Engineer: The target is a MarR family transcriptional regulator from Brochothrix: MTLDQQLCFTVHKLARQFDQLYRPILTKHAITYPQYLVLLVLWKNDRLTVTEIGNQLKLDSGTLSPMLKRMEKSELIVRKRALTDERRVVIALSDTGRALEEALKNDVADCFAAFKLPVTKESEILIKLNELSKLLNEGSLKNE

The starting design is an antibody Fv, numbered sequentially along each chain: VH: EVQLVESGGGLVQPGGSLRLSCAASGYDIKKHFMHWVRQAPGKGLEWIGEIYSRADFTNYADSVKGRFTISADTSKNTAYLQMNSLRAEDTAVYYCARDSSGTAFDYWGQGTLVTVSS VL: DIQMTQSPSSLSASVGDRVTITCRASQSVRNYLHWYQQKPGKAPKLLIKYASKLESGVPSRFSGSRSGTDFTLTISSLQPEDFATYYCQQSNSYPYTFGQGTKVEIK

The predicted pose of the binder on its target:
């Protein structure tokens, strides 16, 4: 097997392992992992356009808009639509969505504390994963 | 400390124009929705419009649409309400207010009185 | 437009009384209903957001509840500083609309 095939299998397994790890935490708060990612973006910078959220998450509007409608129905966000340009939609956290920040961050931190992963090793792993992501993105742009 | 201060109110004749200012301090107006709400003497509250300058986002109530324009100068941290074609029913105290959770108004100015009379 | 109907329009009460104000929406506003207090010559002050969530710094004697399109503001033990006019406001649909107000007066 080539190195690329080994890296691909490893990344897929890690993604599934993180999904399984996060599922009980996110289910406790009645949210999905993609919704959690939207909340992470908004907790950093609230009141973003749909396009701005999509750019940060690498999601197109066809995927993102239905998810945001479900989040609004669940009262996690408020969607404000410009009357003159229906494509201009600003997403703001609701009170419920804002309040989840501390609870979810604490639950995630408690979960990762159980792994006993030193901060220095976590940082090293994150740096390596970001380097791989950058290489794949640059390779994709060049091959287009 | 978050503060909002309205100014520019006064007496104006029907058909006239007036520009109100809302000077914000303690936060960046680019990061929040700001609303205009008015109250006729002895009457209730009426929402008239909003702005989110980061996205060039404005909405208006039908009662003022086409006559009033909300704008902002983010370098002065100030929003404006341009009122044209004023009518007697526009007589009110005008408040600016900040949006806290996307829809509730957590900070209000003291208001500025606009009187439209011959 | 969503019409917000408050009742009563005014009431008289004594310090220590339990006061209940209701607000009815002409159609569903979900939980996007908020309560404000306004004293004469002053701007409104946010008390309760999303029907039942108490704003920071607001005394715990204030509470809000929802039953369908009916919303209730309750003051469990009225204090001298609570004599004011109270407004509900919906933010579910444009235009945002307020109830006509409820004046709470000293008996």
């Amino acid at each position: 097997m080539t190195l690329d095939q080994q890296l691909c299998f490893t990344v897929h397994k890690l993604a599934r392992q993180f999904d399984q790890l996060y599922r009980p935490i996110l289910t406790k708060h009645a949210i999905t992992y993609p919704q959690y990612l939207v909340l992470l973006v908004l907790w950093k910078n609230d009141r973003l356009t749909v396009t701005e959220i999509g750019n940060q998450l690498k999601l197109d509007s066809g995927t993102l808009s239905p998810m945001l409608k479900r989040m609004e129905k669940s009262e996690l966000i408020v969607r404000k639509r410009a009357l003159t340009d229906e494509r201009r939609v600003v997403i703001a956290l609701s009170d419920t969505g804002r309040a989840l920040e501390e609870a979810l961050k604490n639950d995630v931190a408690d979960c990762f504390a159980a792994f006993k992963l030193p901060v220095t090793k976590e940082s090293e792993i994150l740096i390596k994963l970001n380097e791989l992501s950058k290489l794949l993105n640059e390779g994709s742009l060049k091959n287009e | 400390e978050v503060q909002l201060v309205e100014s520019g109110g006064g007496l104006v004749q029907p058909g006239g124009s007036l520009r109100l200012s809302c000077a914000a301090s303690g936060y960046d107006i680019k990061k929040h929705f700001m609303h205009w709400v008015r109250q006729a003497p002895g009457k209730g509250l009426e929402w008239i419009g909003e702005i989110y300058s980061r996205a060039d986002f404005t909405n208006y109530a039908d009662s003022v649409k086409g006559r009033f324009t909300i704008s902002a100068d983010t370098s002065k941290n100030t929003a404006y309400l341009q009122m044209n074609s004023l009518r007697a029913e526009d007589t009110a105290v005008y408040y600016c207010a900040r949006d806290s959770s996307g829809t509730a108004f957590d900070y209000w100015g003291q208001g500025t009185l606009v009187t439209v009379s011959s | 437009d969503i019409q917000m109907t408050q009742s009563p329009s005014s009431l008289s009460a004594s310090v220590g009384d339990r006061v209940t104000i209701t607000c009815r929406a002409s159609q569903s506003v979900r939980n996007y209903l908020h309560w404000y207090q306004q004293k004469p010559g002053k701007a409104p002050k946010l008390l309760i957001k999303y029907a039942s969530k108490l704003e920071s710094g607001v005394p715990s004697r204030f509470s809000g509840s929802r039953s369908g399109t009916d919303f209730t503001l309750t003051i469990s033990s009225l204090q001298p500083e609570d004599f004011a006019t109270y407004y509900c406001q919906q933010s579910n649909s444009y235009p945002y609309t307020f109830g006509q107000g409820t004046k709470v007066e000293i008996k």

How does it sit?

Analyst: All structures and binding outcomes here are computed predictions, not measurements. Heavy-chain F33, Y52 and F57 cover a patch formed by the target's loop residue R47 and strand residues K80 and V90. Heavy-chain E50 and D99 form salt bridges with target K80, while the light chain meets target E75, V78 and D95.

Engineer: What comes of heavy-chain T103→S with light-chain N31→S?

Analyst: The pair is computed to be favorable and becomes the parent. Heavy-chain T103 only grazes target V78, whereas serine hydrogen-bonds to target K80. Light-chain S31 keeps the hydrogen bond to target E75, and neighboring R30 gains one to the target's E72 backbone. Neither substitution can be credited alone.

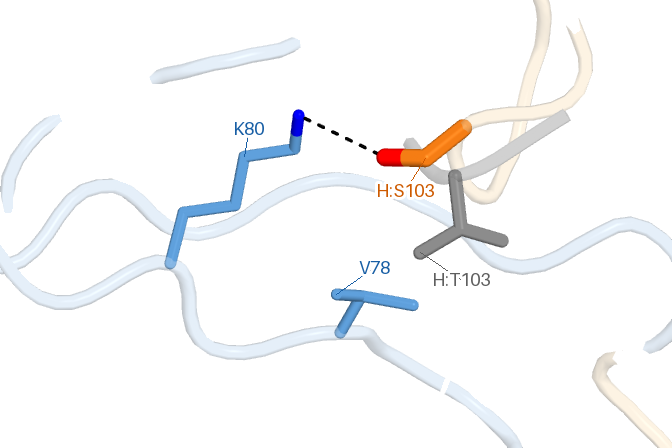
Heavy-chain T103→S beside target V78 and K80, with the old side chain gray, the new one orange and target residues blue. Only one of the repeated predictions is pictured each time, with dashes for its possible hydrogen bonds; a bond that most other predictions lack is treated as absent in the text.

Engineer: And heavy-chain S101→P, in CDR-H3?

Analyst: It is computed to be unfavorable, so the parent stays. Serine hydrogen-bonds to target D95, while proline rests against target S94. Proline has no hydrogen to donate, which probably explains the cost.

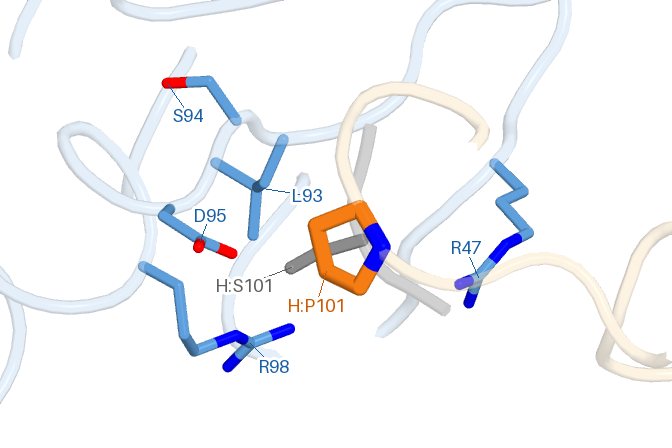
Heavy-chain S101→P near target S94 and D95.

Engineer: What about light-chain Y50→P, in CDR-L2?

Analyst: This step is computed to be favorable and is carried forward. Tyrosine lies against target S94 and D95 and bonds to the latter's backbone; proline keeps only the packing against D95. Elsewhere, heavy-chain G102 gains a backbone-to-backbone hydrogen bond with target L93, heavy-chain H32 bonds to target R47, and heavy-chain D99 switches from target K80 to R47. Removing the bulky ring may let CDR-H3 settle against the strand.

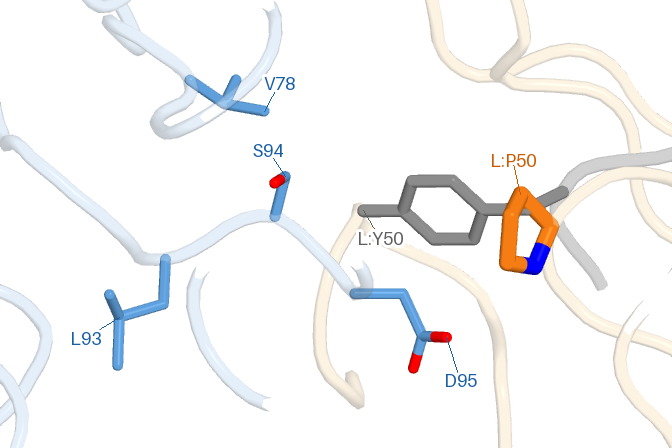
Light-chain Y50→P with target L93, S94 and D95.

Engineer: How does heavy-chain K30→N fare?

Analyst: It is computed to be neutral and is not kept. Neither side chain at this CDR-H1 position makes lasting contact with the target.

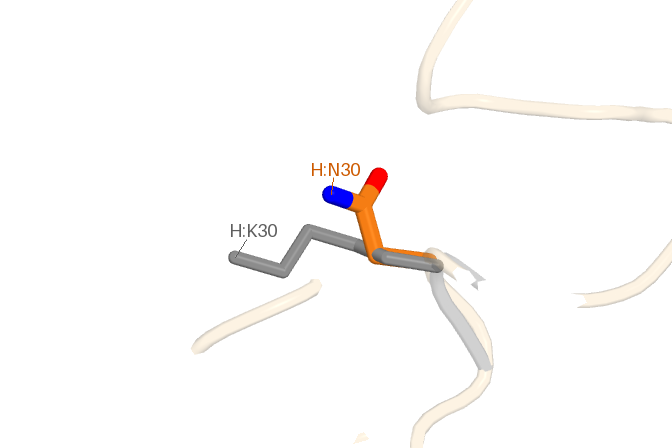
Heavy-chain K30→N, with no target residue close enough to draw.

Engineer: Suppose heavy-chain S101→P comes with light-chain S31→R and P50→Y?

Analyst: That combination is computed to be strongly unfavorable. Light-chain R31 adds a salt bridge to target E75, and light-chain Y50 bonds to the target's D95 backbone again. But heavy-chain P101 leans on target S94, and the heavy chain loses its bonds from G102 to target L93 and from H32 and D99 to target R47. The proline and tyrosine each do worse in single comparisons, so the arginine need not be at fault.

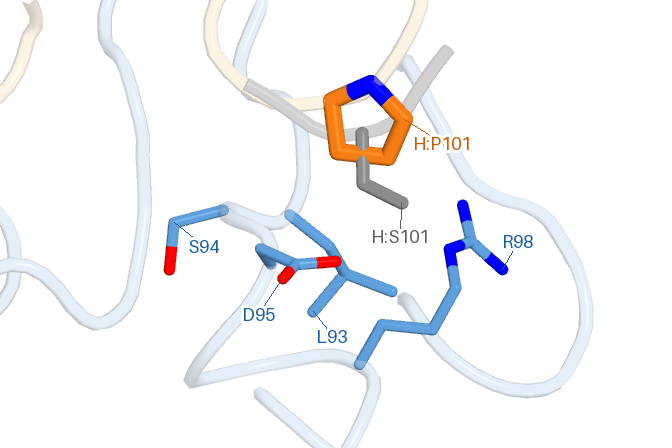
Heavy-chain S101→P among target L93, S94, D95 and R98.

Engineer: What does light-chain Y96→F do?

Analyst: The substitution is computed to be unfavorable. This CDR-L3 tyrosine hydrogen-bonds to target K80, while phenylalanine finds no stable contact. They differ only by a hydroxyl, so that bond likely matters.

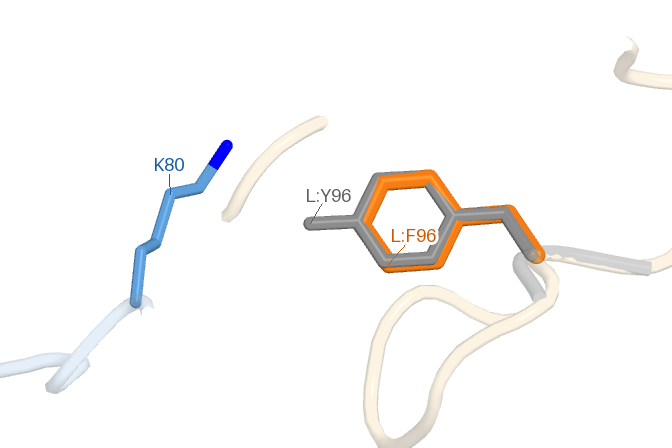
Light-chain Y96→F beside target K80.

Engineer: And reverting with heavy-chain S103→T and light-chain P50→Y?

Analyst: Together they are computed to be unfavorable, so serine and proline remain. Threonine trades the hydrogen bond to target K80 for packing against V78, and tyrosine again covers target S94 and D95. The backbone bond from heavy-chain G102 to target L93 disappears, consistent with the ring hindering that approach.

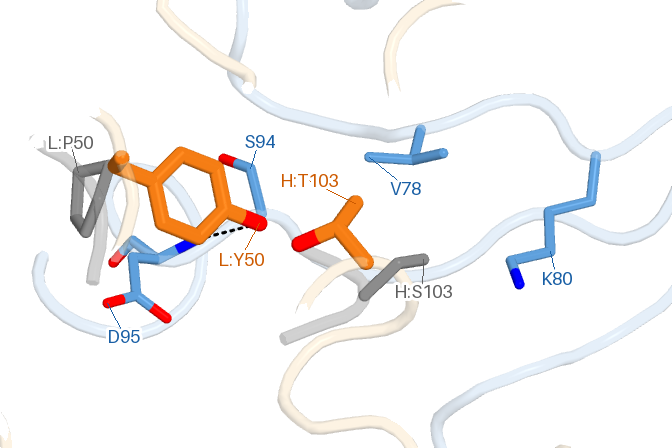
Light-chain P50→Y and heavy-chain S103→T with target V78, K80, S94 and D95.

Engineer: What happens with heavy-chain F33→Q, in CDR-H1?

Analyst: It is computed to be strongly unfavorable. Phenylalanine nestles against target R47, K80 and V90, and with glutamine the antibody cannot be placed reliably. Arginine and lysine have long hydrocarbon stems, so this patch plausibly suits a nonpolar ring despite its charges.

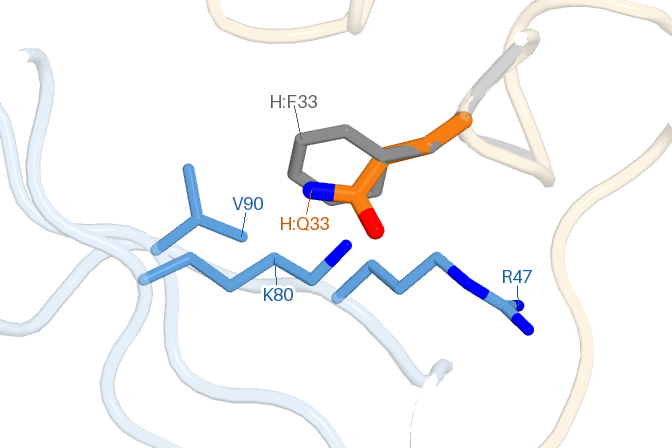
Heavy-chain F33→Q laid onto the parent's pose, with target R47, K80 and V90.

Engineer: How about heavy-chain S100→F with light-chain R30→P and Y94→W?

Analyst: This set is computed to be highly unfavorable. In the parent, heavy-chain S100 brushes target R47, light-chain R30 engages target E72 and E75, and light-chain Y94 lies against target L83. The variant has no dependable binding geometry, so contacts cannot identify the cause.

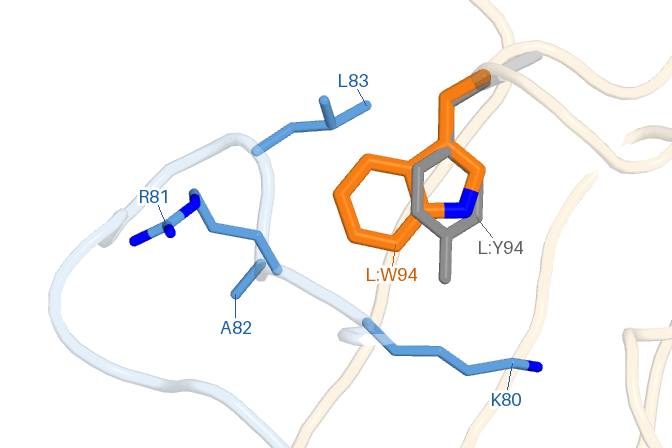
Light-chain Y94→W laid onto the parent's pose, near target K80 through L83.

Engineer: And heavy-chain F57→L with light-chain P50→L and K53→Y?

Analyst: They are computed to be unfavorable by a wide margin. Heavy-chain F57 spans target K80, R81, A82, R88 and V90, light-chain P50 meets target D95, and light-chain K53 just reaches target A99. The variant's placement is uncertain. Losing the broad aromatic contact is a plausible cause, but it is not isolated.

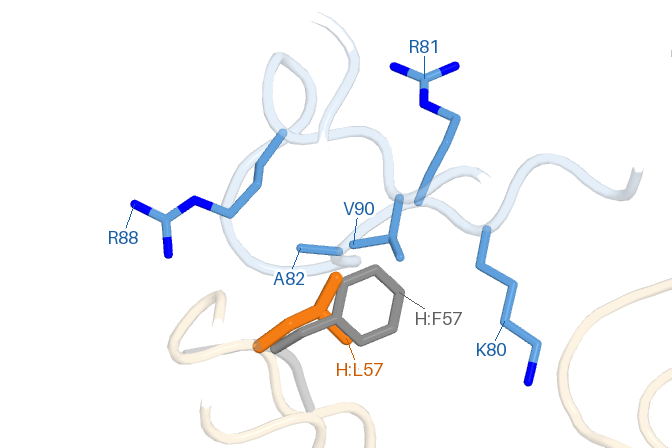
Heavy-chain F57→L with target K80, R81, A82, R88 and V90.

Engineer: What about light-chain Y32→F, in CDR-L1?

Analyst: The change is computed to be neutral, and tyrosine stays. Both rings sit against target E75, V78 and S94, suggesting this hydroxyl is dispensable.

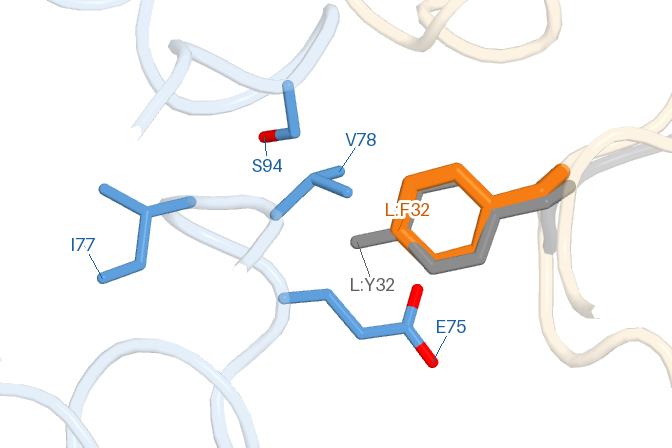
Light-chain Y32→F beside target E75, V78 and S94.

Engineer: What follows from heavy-chain K31→E and R54→Y?

Analyst: That pair is computed to be unfavorable. Heavy-chain position 31 bonds to target R47 through its backbone, which glutamate preserves. Heavy-chain Y54 replaces a salt bridge to target E52 with a hydrogen bond and packing, possibly a poorer match for a carboxylate. The bonds from heavy-chain G102 to target L93 and light-chain Y96 to target K80 also go.

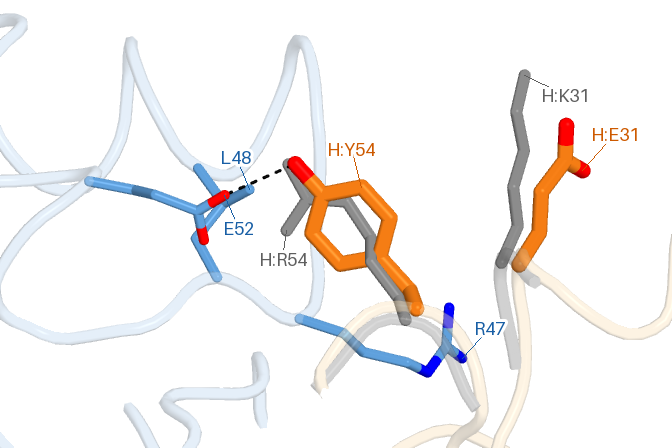
Heavy-chain R54→Y and K31→E with target R47, L48 and E52.

Engineer: How do heavy-chain F33→I, Y52→W and D56→N fare?

Analyst: This step is computed to be strongly unfavorable. In the parent, heavy-chain F33 and Y52 both press against target R47 and V90, and the backbone of heavy-chain D56 bonds to target R88. The variant has no trustworthy placement. Removing one ring and enlarging the other may spoil their shared fit, though no single cause is established.

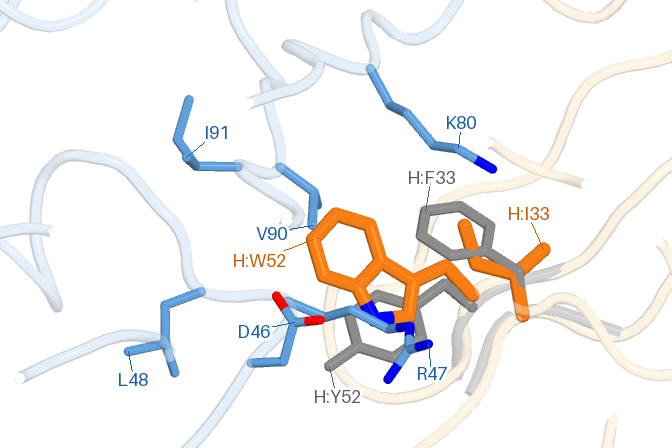
Heavy-chain Y52→W and F33→I laid onto the parent's pose, with target R47, K80 and V90.

Engineer: And heavy-chain D28→T, Y52→L and A55→I?

Analyst: The trio is computed to be favorable and becomes the parent. Heavy-chain position 28 still has no stable contact, and I55 keeps its predecessor's backbone bond to target R88. Heavy-chain L52 preserves packing against target R47 and V90, while heavy-chain R54 takes over the tyrosine's bond to the R47 backbone. Heavy-chain D99 returns from target R47 to K80. The individual contributions are unresolved.

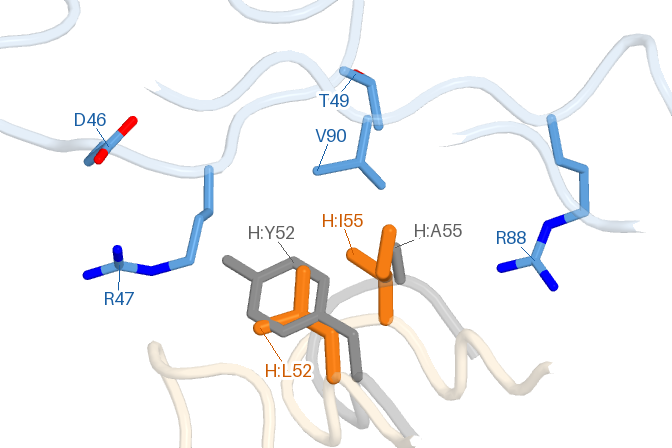
Heavy-chain Y52→L and A55→I with target R47, T49, R88 and V90.

Engineer: What about heavy-chain L52→Q with light-chain Y32→H?

Analyst: Together these are computed to be unfavorable. Leucine's packing against target R47 and V90 dwindles to a glancing contact with R47. Histidine only skims target V78, where tyrosine covers E75, V78 and S94. Both sites seem to prefer more nonpolar surface, although the two effects cannot be separated.

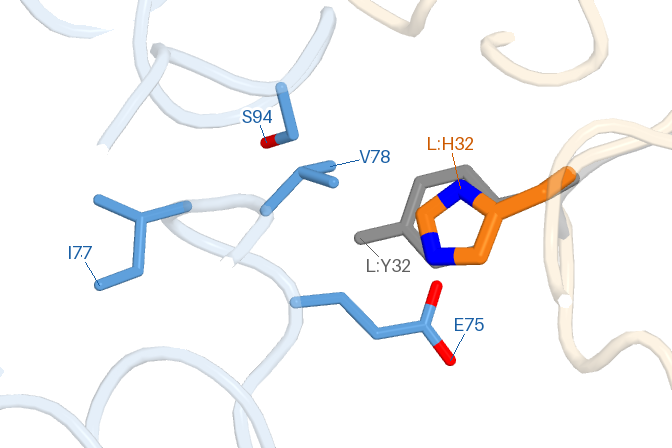
Light-chain Y32→H near target E75, V78 and S94.

Engineer: And heavy-chain A104→P, in CDR-H3?

Analyst: It is computed to be neutral, so alanine remains. Neither residue holds a contact with the target. Heavy-chain S101 gains a hydrogen bond to target R98, with no evident benefit.

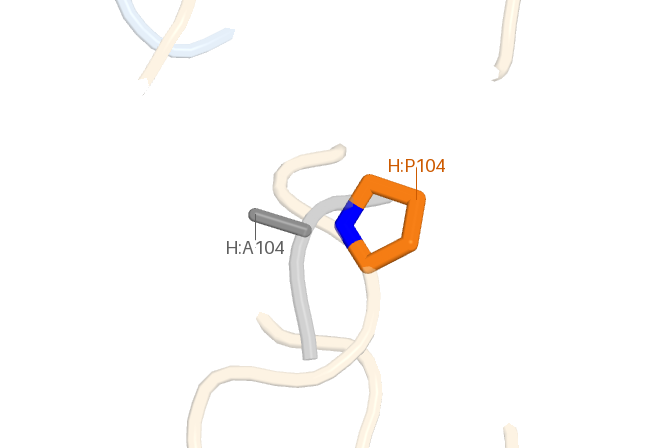
Heavy-chain A104→P, with no target residue near enough to show.

Engineer: What comes of heavy-chain N59→K with light-chain K49→Y?

Analyst: The step is computed to be unfavorable. Heavy-chain N59 bonds to the backbones of target R81 and L83 and lies against A82 and L83; lysine keeps only the R81 bond. In the light-chain framework, tyrosine gives up K49's salt bridge to target D95. Either loss could contribute, and the bond from heavy-chain G102 to target L93 also disappears.

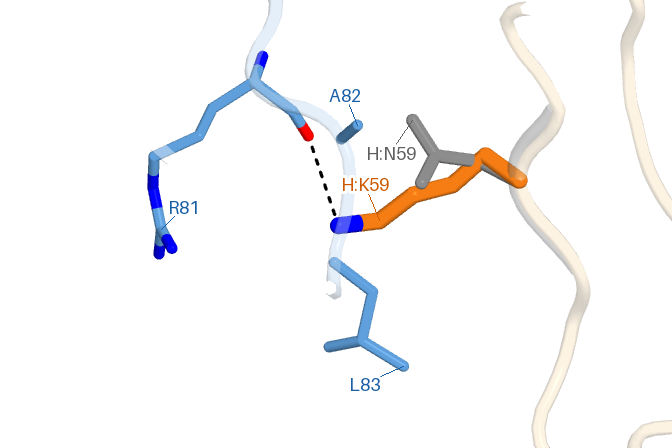
Heavy-chain N59→K beside target R81, A82 and L83.

Engineer: Which design is best overall?

Analyst: The current parent, with heavy-chain D28→T, Y52→L, A55→I and T103→S, and light-chain N31→S and Y50→P. It is computed to be far more favorable than the start, with a confidently predicted interface. Its sequence is: VH: EVQLVESGGGLVQPGGSLRLSCAASGYTIKKHFMHWVRQAPGKGLEWIGEILSRIDFTNYADSVKGRFTISADTSKNTAYLQMNSLRAEDTAVYYCARDSSGSAFDYWGQGTLVTVSS VL: DIQMTQSPSSLSASVGDRVTITCRASQSVRSYLHWYQQKPGKAPKLLIKPASKLESGVPSRFSGSRSGTDFTLTISSLQPEDFATYYCQQSNSYPYTFGQGTKVEIK

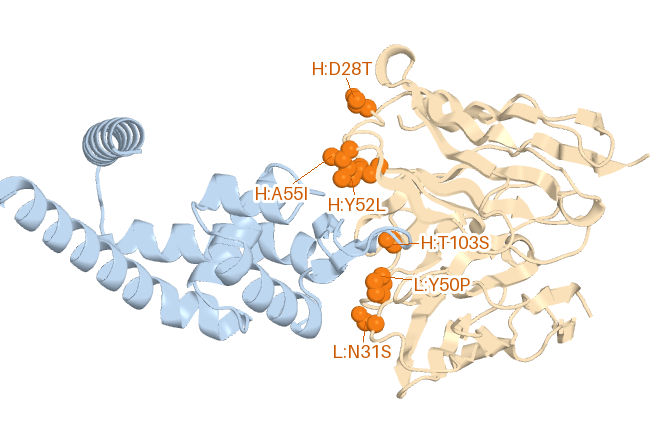
The final complex, with the target pale blue, the binder pale orange and side chains that differ from the start as orange spheres.

Engineer: What does this target want from a binder?

Analyst: The predictions favor nonpolar cover over target R47, K80 and V90: phenylalanine at heavy-chain 33 and, on evidence from combined substitutions, leucine at 52 and phenylalanine at 57. They surround the charge of target K80 with heavy-chain E50, D99 and S103, and favor keeping the hydroxyl of light-chain Y96. Near target L93 to D95, they prefer serine at heavy-chain 101 and proline at light-chain 50, which may leave room for heavy-chain G102 to pair with the strand.

At the edges, the better designs keep positive charges at heavy-chain 54 and light-chain 49, facing target E52 and D95, and asparagine at heavy-chain 59 for bonding to the target's backbone. Light-chain 32 takes tyrosine or phenylalanine.

The clearest substitutions to avoid are heavy-chain F33→Q and S101→P, and light-chain Y96→F and P50→Y. Glutamine at heavy-chain 52 and histidine at light-chain 32 are also suspect, though they are judged only together.